# Mutations in a minibinder against ribosomal protein L19

The binder covered a surface of β-strands and adjoining loops on 50S ribosomal protein L19 from Bacteria candidate phyla, where charged side chains lie among hydrophobic ones. All structures and binding effects described here were predicted by computation, and none was measured.

Target sequence: MEEFTPGDKVKVSYKIKEEGKERTQPFEGILIAQKGAGISKTITVRKIGALGIGVERIFPLSSPNLEKIEVVKKGQARRAKLYHLRQGK

Starting binder, 87 residues: PRYYTVKVIDENGNYEFIRIEVDDKSPEEIIEIIIKQVVFILFGDDEDEDYDDFDVDKYKVKKVEINGEIYYKVKDYLFEILNLRYQ

In silico complex, binder last:
Amino acid sequence: MEEFTPGDKVKVSYKIKEEGKERTQPFEGILIAQKGAGISKTITVRKIGALGIGVERIFPLSSPNLEKIEVVKKGQARRAKLYHLRQGK
Amino acid sequence: PRYYTVKVIDENGNYEFIRIEVDDKSPEEIIEIIIKQVVFILFGDDEDEDYDDFDVDKYKVKKVEINGEIYYKVKDYLFEILNLRYQ
């Protein structure tokens, strides 16, 4: 069981299908939100992408494409949602 | 700057959402940026590819219209920009 909370830096391993082939793609960033319950639960992970553009991915935790989530660094957040990080702080 | 929400759908109907922050630009420039960012996120190799050198044209992204909604098809994926108004 992976233990993660908003504020943690996480690495999400996600399957991508490309012309019948599968590969695992990492997406590393700050977990900024967990939303929903049960089969509708999602997480939102934010990083600064190319050209300094803010990028957020919202992953359904029940997706068959989601392989694993690893905590890279524990954070100290006390809120369930960290949308203030969108401002580049 | 404004966030644009993109729904990305695989061939089996599984989906995720990608939000991309884009500064004020023309609609055509915004679409171009979003397409390149999404394709790079999905198919680029962050460890071996530079975004500036990433050739999105080799993926032959195709604009399709389904029931009055505009989608972009790339390989076995469809994506839709949910909060963009086309002119």

In the starting model, the binder's second strand paired with the target's backbone at G54, E56 and I58. The end of its first helix lay against target R23, Q25, V55 and R57. Each candidate was compared with the reference, the best design up to that point.

## I20P/Y51D

I20P/Y51D was expected to enhance affinity and became the reference. Binder position 20, in the pairing strand, only grazed the target with either side chain. The loop residue Y51 had rested against target A50 and L51, whereas aspartate made no lasting contact. Elsewhere, binder Y3 gained contact with target G54 and E56, and binder Y15 with target P60. The benefit may have come from this settling of the interface, but could not be assigned to either mutation.

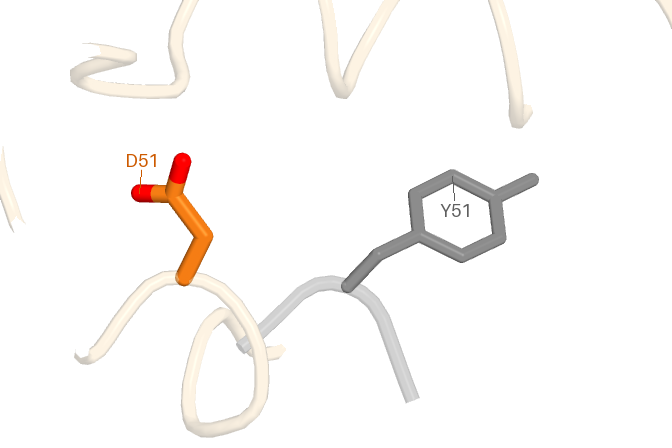
Y51D, with the old binder overlaid on the new pose, the old side chain gray and the new one orange; target residues, blue in close-ups, are too distant to appear. Dashes in these pictures mark polar contacts in a single prediction; a bond that most other predictions lack is treated as absent in the text.

## N14H/Y15H/E21D/F43H

This combination was expected to hurt binding. In the binder's second strand, H14 still met target P64 and D21 formed a salt bridge with target R46, but H15 only brushed target P60. On the helix, H43 hydrogen-bonded to target E18 while losing the phenylalanine's contact with target I16. Smaller, more polar rings at 15 and 43 plausibly covered these hydrophobic spots less well.

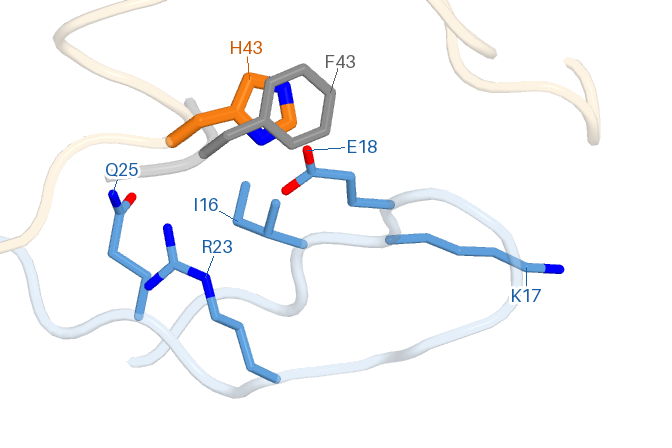
F43H beside target I16, K17, E18, R23 and Q25.

## E16M/R19K/I41T/L42F

Reduced affinity was expected from E16M/R19K/I41T/L42F. Binder K19 preserved the arginine's salt bridge with target E56, but M16 replaced the bridge to target R57 with nonpolar contact. On the helix, T41 exchanged contact with target V55 for R57, and the larger F42 reached target Y14. The lost charge pair and the lost valine contact were both possible causes.

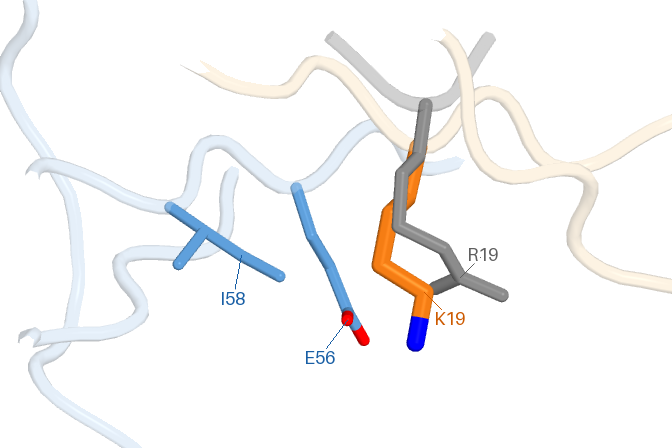
R19K beside target E56 and I58.

## E16Q/D45E

E16Q/D45E was expected to make little difference, and the reference stood. Binder Q16 stayed against target Y14 and hydrogen-bonded to R57, suggesting that a neutral polar group could stand in for the salt bridge. In the loop after the helix, the longer E45 only skimmed target R23, Q25 and P26.

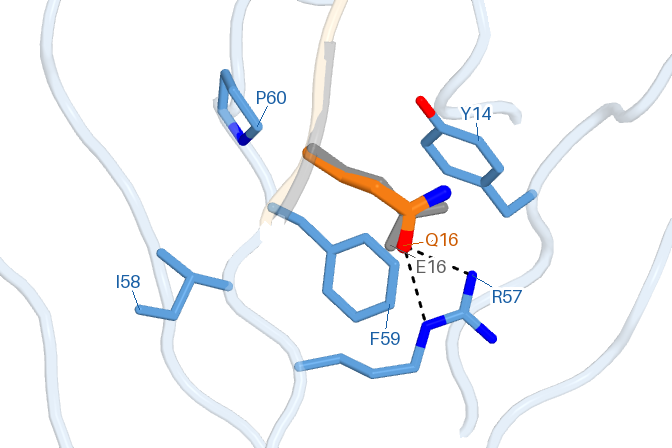
E16Q with target Y14, R57, I58, F59 and P60.

## E47M/Y77V

The pair E47M/Y77V was expected to hurt. Binder loop position 47 did not engage the target before or after. Y77, on the fifth strand, had hydrogen-bonded to the backbone of target K17, which the short, nonpolar valine could not do. That loss was a likely cause, although the salt bridge from binder D46 to target K47 also disappeared.

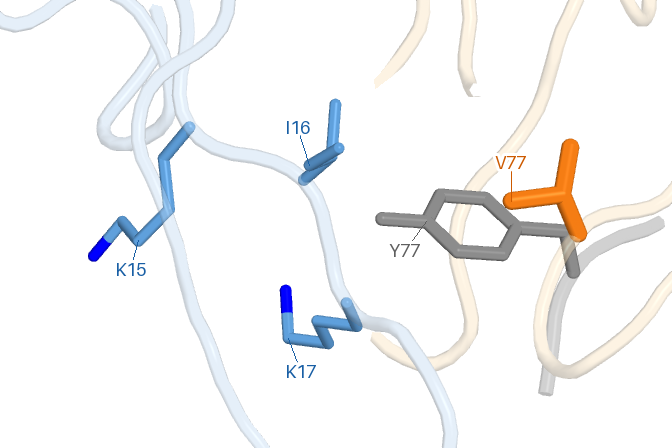
Y77V near target K15, I16 and K17.

## F17Y/K60G

No appreciable change in affinity was expected from F17Y/K60G, which was not kept. Binder Y17 retained both the backbone pairing and the side-chain contact with target I58, so the added hydroxyl appeared to be tolerated. Binder loop position 60 stayed clear of the target.

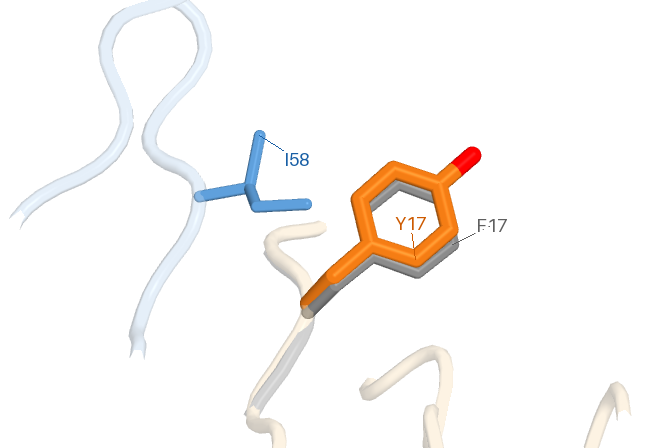
F17Y against target I58.

## F17R/I41M

F17R/I41M was expected to reduce affinity sharply. Binder R17 still paired with target I58, but put a flexible, charged side chain against a hydrophobic one that an aromatic ring had covered. Binder M41 moved from target V55 to R57, and binder Y15 lost target P60. Poorer hydrophobic packing was a reasonable explanation, though either mutation could have been responsible.

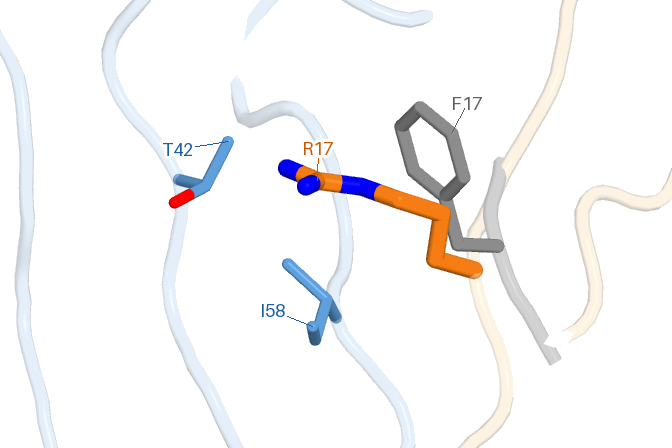
F17R with target T42 and I58.

## E16Q/E47K/D76N

With E16Q/E47K/D76N, expected binding stayed about level, and the reference was retained. Binder Q16 again hydrogen-bonded to target R57 in place of the salt bridge. In the binder's loops, K47 found no partner, and N76 added a hydrogen bond to the backbone of target K17 without evident net benefit.

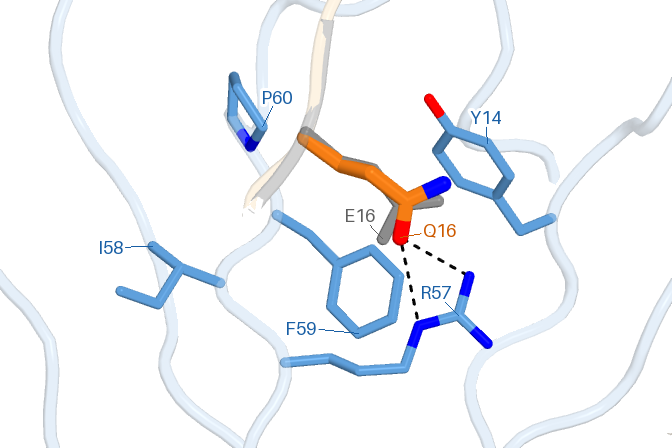
E16Q near target Y14 and R57–P60.

## E16M/E47R/D76Q

A large loss of affinity was expected for E16M/E47R/D76Q. Binder M16 touched target R57 but lost the salt bridge and the contact with Y14. Binder Q76 reached target K17 and E18, while R47 remained unengaged. The binder shifted on the target, separating its D10 from N65 and its N14 from P64. Unlike glutamine, methionine offers R57 no good hydrogen-bond partner, which may have contributed.

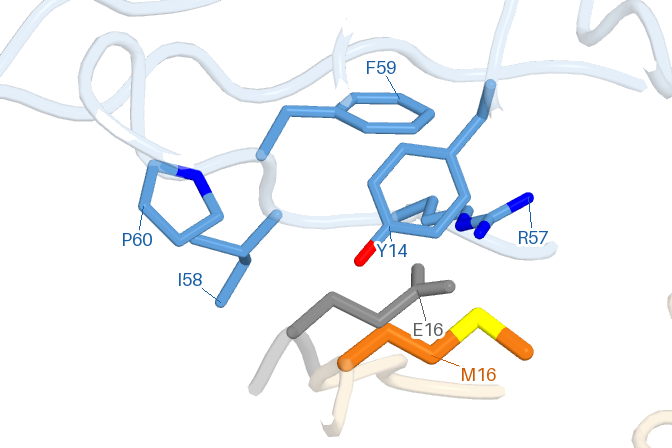
E16M with target Y14 and R57–P60.

## Y3D/D10I/Y15W/E16W

These mutations were expected to hurt severely. No reliable bound arrangement emerged, so the new contacts were unknown. In the reference, binder Y3 had lain against target G54 and E56, D10 had hydrogen-bonded to N65, Y15 had covered P60, and E16 had paired with R57. An aspartate near target E56, the removal of polar partners and crowding by adjacent tryptophans could each have disrupted this face.

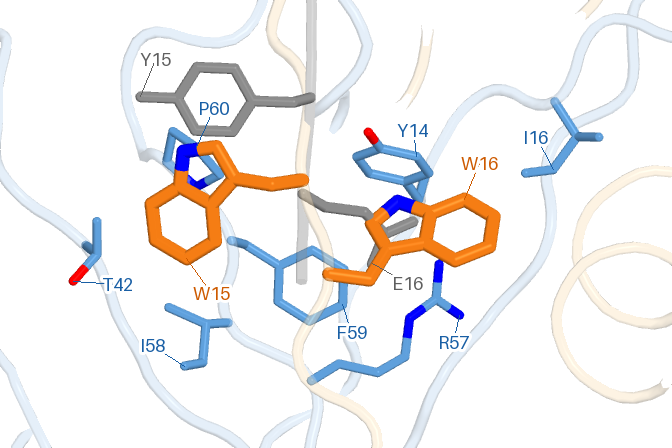
E16W and Y15W overlaid on the earlier design's pose, with target Y14, I16, T42 and R57–P60.

## Y3L/D45E/E47K

Y3L/D45E/E47K was expected to help and was adopted as the reference. On the first strand, binder L3 made only light contact with target R46 and E56, while nearby binder E21 gained a salt bridge to R46. Loop positions 45 and 47, previously unengaged, both found partners. Binder E45 formed a salt bridge with target K47 and a hydrogen bond to the A50 backbone. Binder K47 paired with target E18, despite lying near the positive R23.

D45E and E47K had each appeared in a neutral candidate without forming these bridges. The gain may therefore have required them together, or depended on Y3L.

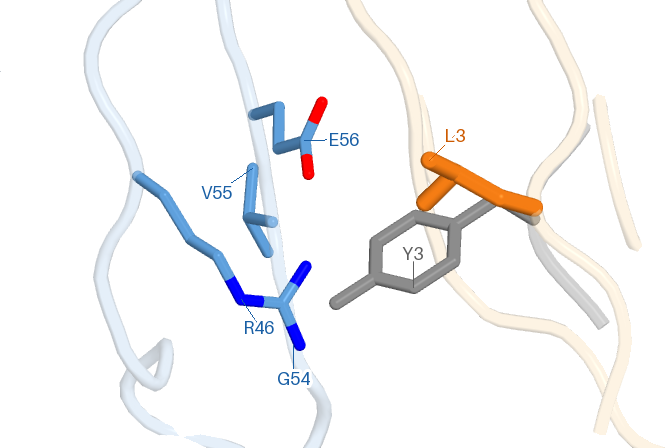
Y3L beside target R46, G54, V55 and E56.

## E16Q/D24N/P27K

Affinity was expected to be essentially unchanged by E16Q/D24N/P27K, which was set aside. Binder Q16 once more kept target Y14 and hydrogen-bonded to R57. Binder positions 24, in a loop, and 27, in the helix, did not reach the target in either design.

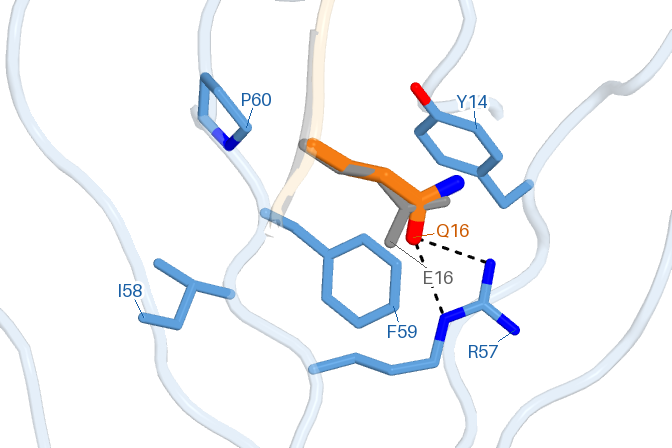
E16Q shown with target Y14 and R57–P60.

## F17Y/K36F/F40Y/L78Y

This candidate was expected to enhance affinity, and it replaced the reference. Binder K36 had made no lasting contact, whereas F36 lay against target A50 and L51. One helical turn away, Y40 kept A50 but gave up L51, and binder Q37 gained a hydrogen bond to the A50 backbone. Binder Y17 still covered target I58, and position 78 stayed outside the interface. Since F17Y had been part of a neutral candidate, better coverage of the hydrophobic A50–L51 patch was the likelier explanation, although K36F was not tested alone.

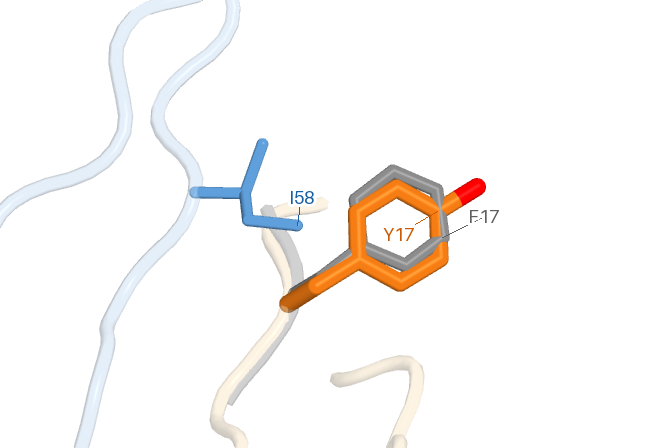
F17Y next to target I58.

## L3M/Q37N/E45R/K75R

L3M/Q37N/E45R/K75R was expected to reduce affinity. Binder N37 preserved the contacts with target A50 and I53, and M3 kept target E56 but lost R86. The charge reversal at binder position 45 traded the bridge to target K47 for one to E18, and placed a positive group against target R23. Binder R75 only grazed target E18 and E19, where lysine had formed salt bridges. Poorer charge matching in these loops probably contributed.

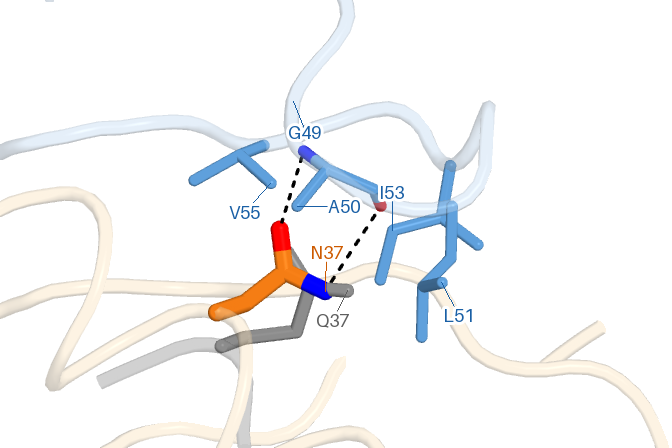
Q37N among target G49, A50, L51, I53 and V55.

## P1G/I9V/K58D

These three mutations were expected to hurt. None of the binder positions, at the N-terminus, in the first strand and in a loop, contacted the target before or after. Binder I18 lost target R57, and binder D51 lost contacts it had by then acquired with target A50 and L51. The contacts did not reveal how the mutations caused this.

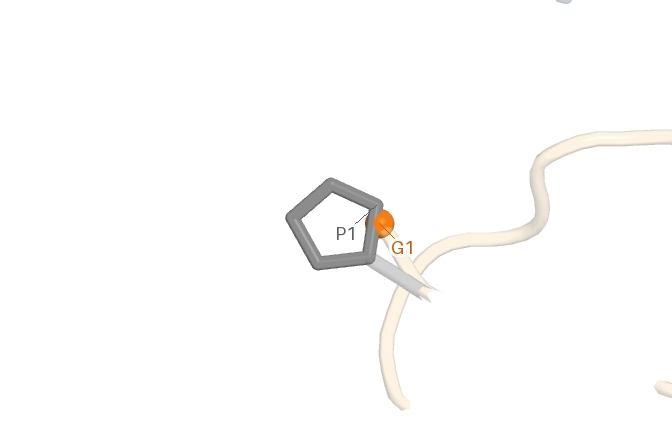
P1G, with no target residue close enough to be drawn.

## E16Q/I41T/E80L

Lower affinity was expected with E16Q/I41T/E80L. Binder Q16 made its usual hydrogen bond to target R57, and position 80, on the fifth strand, remained away from the target. Binder T41 touched target F27 and R57 but lost V55 and the backbone hydrogen bond to Q25, while binder F36 came off target A50 and L51. Because E16Q had repeatedly been tolerated, suspicion fell on I41T, although E80L could not be excluded.

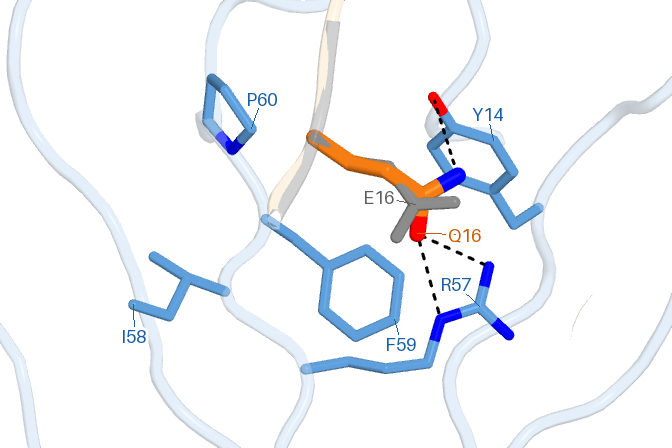
E16Q alongside target Y14 and R57–P60.

## Final design and interface requirements

The best design carried I20P/Y51D, Y3L/D45E/E47K and F17Y/K36F/F40Y/L78Y. It was expected to bind far better than the starting binder, and its interface was predicted with confidence.

Final sequence: PRLYTVKVIDENGNYEYIRPEVDDKSPEEIIEIIIFQVVYILFGEDKDEDDDDFDVDKYKVKKVEINGEIYYKVKDYYFEILNLRYQ

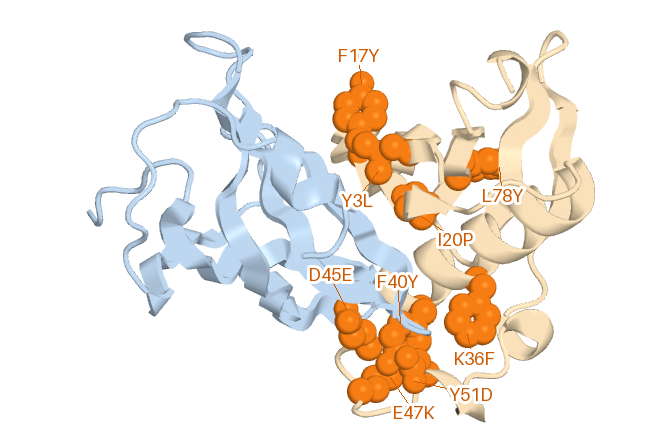
The final complex, with the target pale blue, the binder pale orange and side chains that differ from the start as orange spheres.

The predictions favored a binder strand paired through positions 17, 19 and 21 with target I58, E56 and G54. Its preferred side chains were tyrosine at 15 over target P60, glutamate or glutamine at 16 toward R57, and phenylalanine or tyrosine at 17 over I58. Arginine at 19 and glutamate at 21 complemented target E56 and R46.

On the helix, the models favored aromatic residues at 36 and 40 over the target's A50–L51 patch, phenylalanine at 43, and isoleucine at 41. Every replacement of I41 lost target V55 and belonged to a candidate expected to bind less well. At the periphery, the favored arrangement had binder E45 facing target K47, binder K47 and K75 facing the acidic E18–E19 segment, and binder Y77 reaching the K17 backbone.

Mostly on the evidence of combined mutations, the predictions argued against methionine or tryptophan at binder position 16, arginine at 17, 45 or 75, histidine at 15 or 43, and valine at 77.